# Fitting a helical minibinder to an NlpC/P60 family protein

A tyrosine on a loop marked one end of the binding site on the target, an NlpC/P60 family protein from Veillonellaceae. From that ring, the site ran across several strands to a helix and loop near the target's N-terminus. A minibinder of 76 residues lay against this surface, making most of its contacts through its first helix and the rest through its second.

Target sequence: MVNIDDLIGVPYVNGGRDCETGLDCWGLVREYYRRAGIKLPKHLIDIKRVDAIMAEIDSNKHKWLELETPEVGCVVLLRLIGNPLPSHCGIYVGYGEFMHAVQTAVQIDRVSRWGPRVIGYFKPKEGAYPHV

Starting binder sequence: MMTEEIEQLIRRIRYYLLFVKNQSEHVAKILKKLAEENDGVSEEEVEELEIRIGDMQKALEHAEELLEELREEVKQ

Every structure and outcome here was computed, and none was confirmed by experiment. Each step mutated the running best and was compared with it.

## The tyrosine loop

Step 1 was Q8I, in the binder's first helix, where the glutamine rested against target Y95. The prediction for Q8I was that binding went up, and the mutation entered the running best.

The isoleucine also lay against Y95, and a branched hydrocarbon plausibly suited the aromatic ring better than a polar amide did. Its neighbors shifted as well. Binder E7 gained a hydrogen bond to Y95, and binder R11 reached both that ring and the backbone of target V93. Meanwhile, binder R12 left Y95, binder Y15 left target I4, and binder Y16 lost its hydrogen bond to target E97. The benefit may have come from this whole rearrangement.

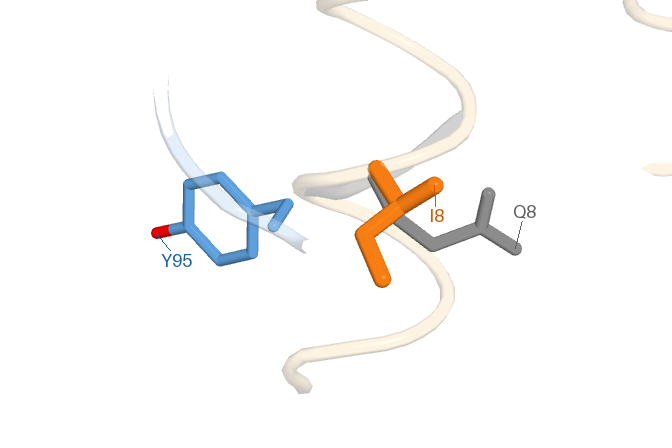
Q8I beside target Y95, with the old binder laid onto the new pose, the old side chain in gray, the new one in orange and the target residue in blue. These views use one predicted model apiece and draw its polar contacts as dashes; the description keeps to bonds found in a majority of the models.

## The N-terminal loop and the surface around T104

Step 2, F19L, changed a first-helix phenylalanine that touched target I8, G9 and A105. When modeled, F19L appeared to impair binding, and it was set aside.

The leucine variant could not be placed on the target with confidence, so its contacts were unknown. One possibility was that, with the rest of the binder unchanged, a broad ring bridged the target's loop and strand better than a smaller aliphatic group.

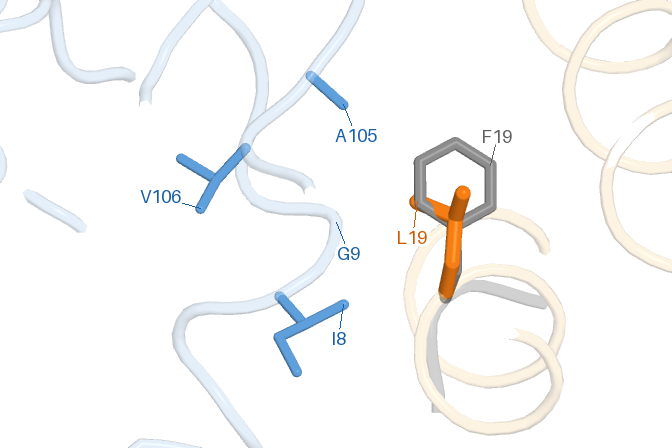
F19L with target I8, G9, A105 and V106.

Step 3 was H26F, farther along the same helix, where the histidine sat against target P11. H26F was expected to improve binding greatly, and it was carried forward with Q8I.

The phenylalanine kept the contact with P11, and binder Q23 gained a hydrogen bond to the backbone of target G9. Proline rings often stack well on aromatic faces, so a larger, less polar ring probably made the better partner, perhaps helped by the new bond nearby.

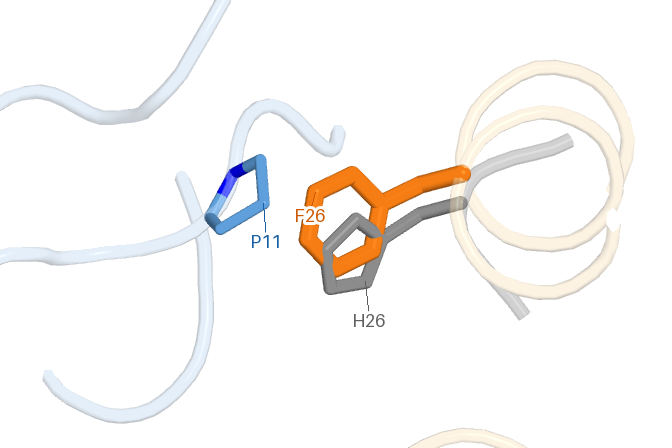
H26F with target P11.

Step 4, D55T, fell in the binder's second helix, where the aspartate formed a hydrogen bond with target T104. The computed call for D55T was that binding stayed about flat, and the running best kept D55.

The threonine only grazed T104. This suggested that the aspartate's bond added little in this setting, as can happen when water is an equally good partner for a polar group.

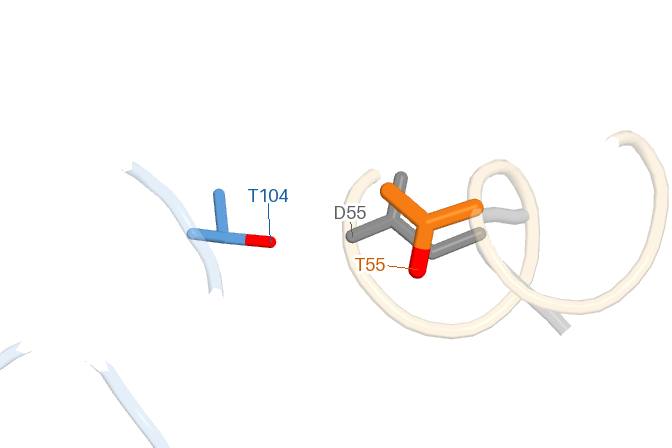
D55T with target T104.

Step 5, Q23W, replaced the first-helix glutamine that bonded to the backbone of target G9. In the model, Q23W appeared to impair binding severely, and it was dropped.

The tryptophan spread over target P11, T104 and A105, but the bond to G9 disappeared. Binder R52 also lost its hydrogen bond to the T104 backbone, and binder D55 lost its own to T104. The bulky ring seemed to have disrupted a polar network that was worth more than the added packing.

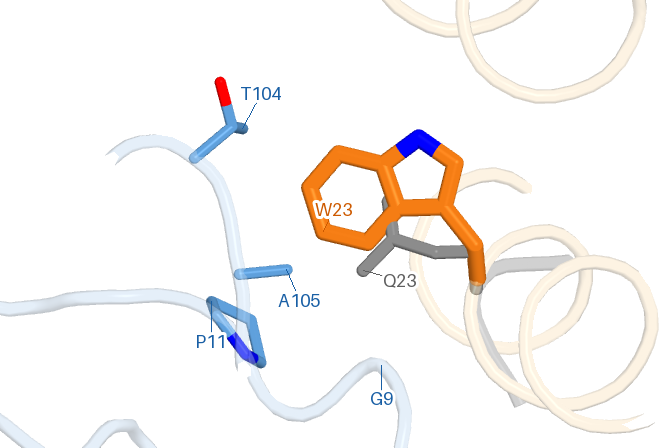
Q23W with target G9, P11, T104 and A105.

Step 6 combined F19V and G54R. Binder F19 lay against target I8, G9 and A105, while G54, in the second helix, had no lasting contact with the target. The pair was expected to weaken binding greatly, and the running best was unchanged.

The valine only brushed target I8, and the arginine found no steady partner. Lost packing at position 19 was a plausible cause, although this step alone could not separate the two mutations.

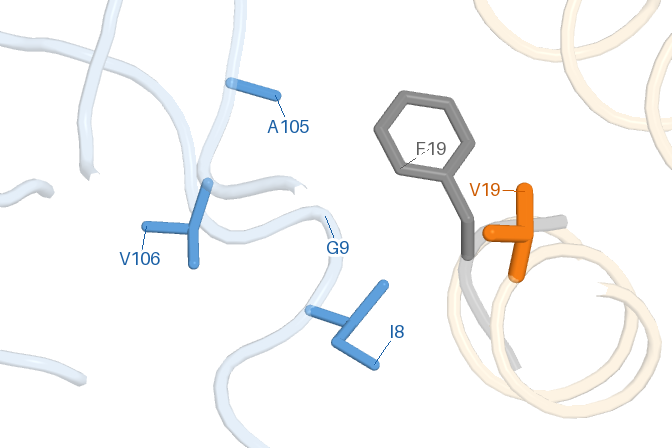
F19V with target I8, G9, A105 and V106.

Step 7 was F19I, again replacing the ring that met target I8, G9 and A105. The prediction for F19I was that binding went sharply down, so F19 stayed.

No reliable bound arrangement emerged. Isoleucine is strongly hydrophobic, so the result suggested that side-chain size and shape mattered here in addition to nonpolar character.

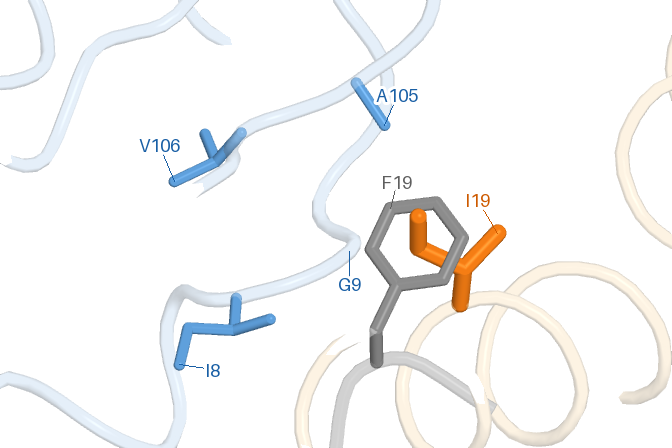
F19I with target I8, G9, A105 and V106.

Step 8 paired F19V with D55T, changing both the ring on target I8, G9 and A105 and the aspartate bonded to target T104. Modeled together, the mutations appeared to leave binding about the same, and neither was kept.

The valine touched target G9, the threonine formed a hydrogen bond with T104, and binder F26 reached target E20. At the other end of the site, binder I8 left target Y95, binder R11 lost its bond to the target V93 backbone, and binder R12 lost its salt bridge with target E97. The binder may have settled into a different position that tolerated a small residue at 19.

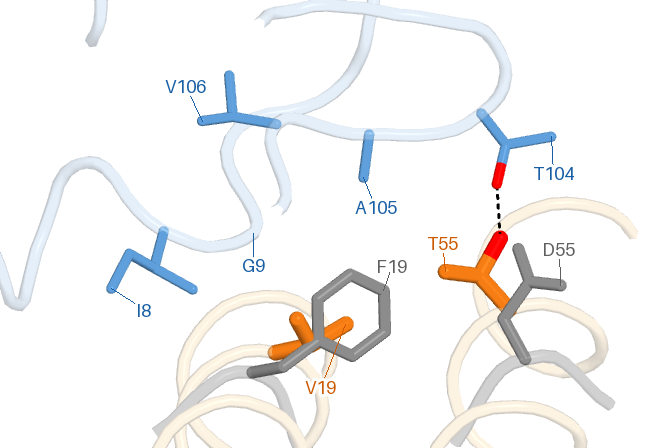
F19V and D55T with target I8, G9, T104, A105 and V106.

Step 9 made F19V alone, removing the same ring from target I8, G9 and A105. F19V was expected to weaken binding greatly, and it was rejected.

The variant had no dependable placement on the target. Valine alone was thus enough to produce a large loss like that of step 6, while D55T, roughly neutral by itself, had apparently compensated in step 8. The contacts did not fully explain that rescue, but the two effects clearly did not simply add.

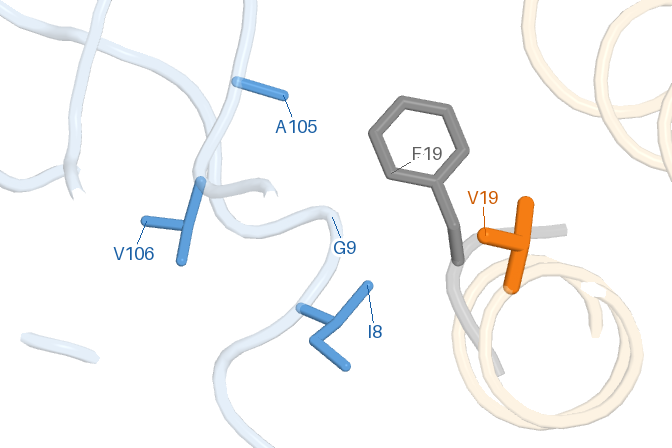
F19V with target I8, G9, A105 and V106.

## Y95 and its flanking strands

Step 10 was R11L, in the first helix. The arginine lay against target Y95, formed hydrogen bonds with the backbone of target V93 and G94, and made a salt bridge with target E97. The computed call for R11L was that binding went down, and R11 was retained.

The leucine still touched Y95 but could make none of the polar interactions. Binder E4 came onto Y95, and binder R12 stopped resting on target R110. Arginine probably suited this spot because it offered both a hydrocarbon stem for packing and a charged tip for bonding.

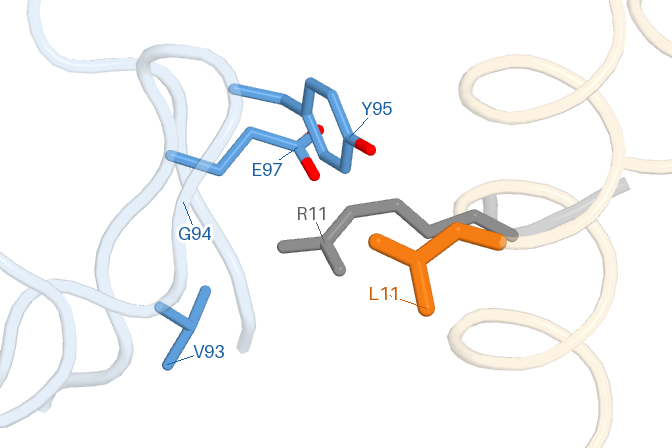
R11L with target V93, G94, Y95 and E97.

Step 11 combined I8V and R11K. Binder I8 rested on target Y95, and binder R11 engaged target V93, G94, Y95 and E97. When modeled, this pair appeared to impair binding, and it was not carried forward.

Both new residues kept the same kinds of contact with the same partners, while binder E4 reached Y95 and binder Y15 reached target I4. The contacts therefore did not explain the loss. Valine's smaller surface or lysine's different bonding geometry could have contributed, but neither mutation was tested alone.

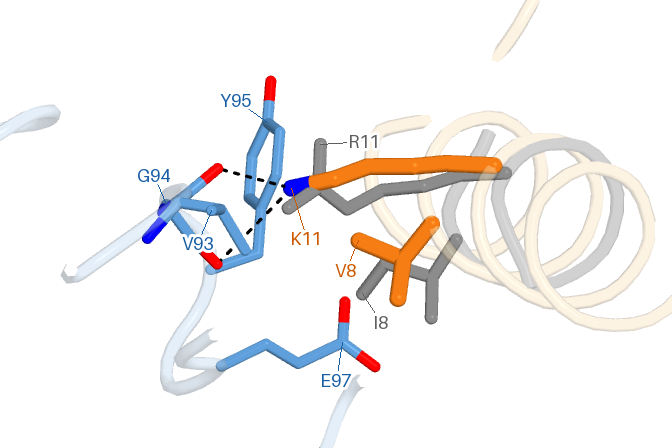
R11K and I8V with target V93, G94, Y95 and E97.

Step 12 combined E7I and G54R. Binder E7, in the first helix, by then only skimmed target Y95, and binder G54 had no steady partner on the target. The pair was expected to improve binding, and both mutations joined the running best.

The isoleucine settled against Y95, as did binder E4, while the arginine made no lasting target contact. Better nonpolar cover for the tyrosine was one plausible reason. Replacing a glycine could also have steadied the second helix, so the credit belonged to the pair.

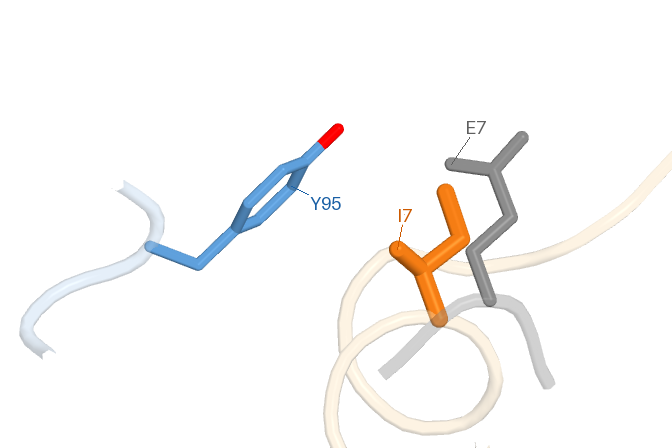
E7I with target Y95.

Step 13, E4L, changed the glutamate near the start of the first helix that now leaned on target Y95. The prediction for E4L was that binding went steeply down, and E4 stayed.

The leucine also touched Y95. Far along the helix, binder L18 lost contact with target I8 and binder F26 gained contact with target V10. This hinted at a shift of the helix, though it hardly accounted for so large a loss.

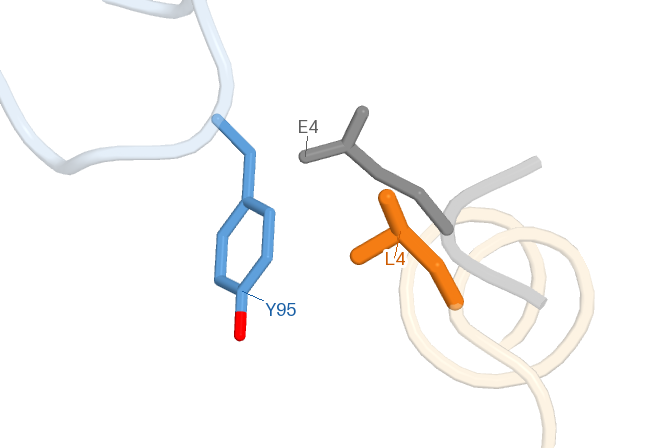
E4L with target Y95.

Step 14, E4F, put an aromatic ring in place of the same glutamate on target Y95. In the model, E4F appeared to impair binding severely, and it was discarded.

The phenylalanine lay against Y95 and no other contacts changed, leaving no visible cause. Since both hydrophobic replacements fared badly, the glutamate's charge or its affinity for water may have mattered. Acidic residues also tend to stabilize the N-terminal end of a helix.

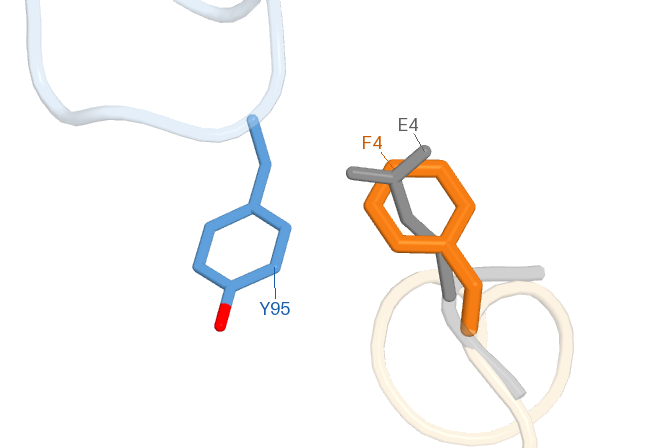
E4F with target Y95.

## Along the binder's first helix

Step 15, E25K, reversed the charge of a binder residue with no steady target contact. E25K was expected to leave binding essentially as it was, and it was not adopted.

The lysine likewise found no partner, so this position probably faced the solvent, where either charge was acceptable.

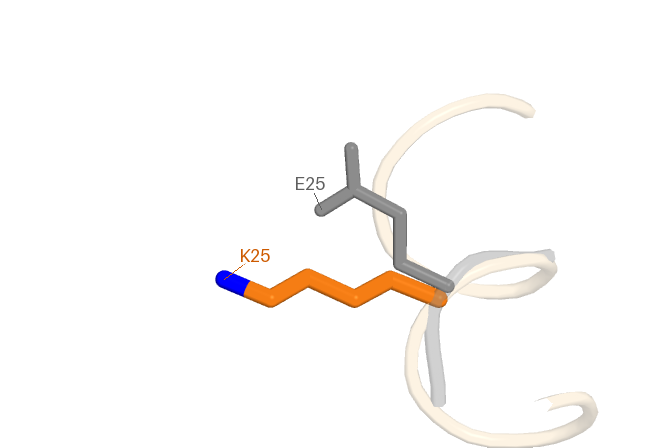
E25K, with no target residue close enough to be drawn.

Step 16 was L18Y, at a leucine that sat against target D5 and I8. The computed call for L18Y was that binding went far down, and L18 was retained.

The tyrosine lay against target D5 and D6 and no longer met target I8. Binder N22 moved its hydrogen bond from the backbone of D5 to that of D6 and touched target G9, while binder Y15 reached D5. Farther away, binder I7 left target Y95 and binder R11 lost its bond to the target G94 backbone. The larger side chain seemed to have nudged the helix out of position.

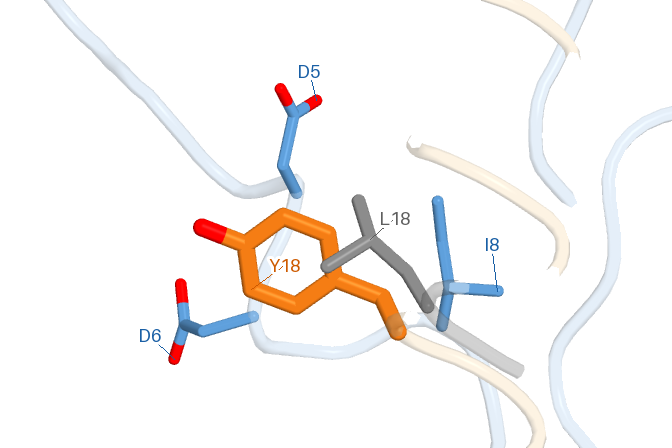
L18Y with target D5, D6 and I8.

## The whole interface

The overall best design came from step 12 and carried E7I, Q8I, H26F and G54R. It was predicted to bind far better than the starting design, and its interface was modeled with confidence.

Final binder sequence: MMTEEIIILIRRIRYYLLFVKNQSEFVAKILKKLAEENDGVSEEEVEELEIRIRDMQKALEHAEELLEELREEVKQ

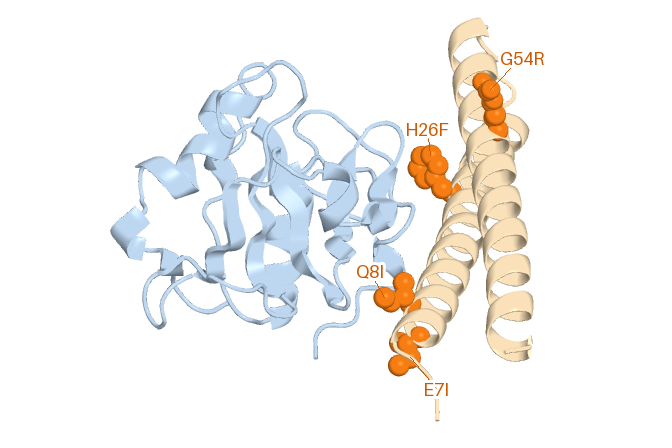
The whole final complex, with the target in pale blue, the binder in pale orange and the side chains that differ from the start as orange spheres.

The predictions favored a binder whose first helix held both ends of the site. Around target Y95, they favored isoleucine at binder positions 7 and 8, although position 7 was changed only together with G54R. They also preferred glutamate at 4 and an arginine at 11 that could reach the target's backbone and E97. At the other end, they favored phenylalanine at 26 against target P11.

Between these ends, the preferred binder residues were leucine at 18 against target D5 and I8, phenylalanine at 19 across target I8, G9 and A105, and glutamine at 23 bonded to the G9 backbone. Binder R14, Y15, N22 and R52 added contacts whose importance went untested, while positions 25 and 55 each tolerated the one substitution tried.

The predictions argued against large hydrophobic residues at binder position 4, loss of the charged tip at 11, and bulky rings at 18 or 23. They also disfavored smaller aliphatic residues at 19, where valine broke even only alongside D55T.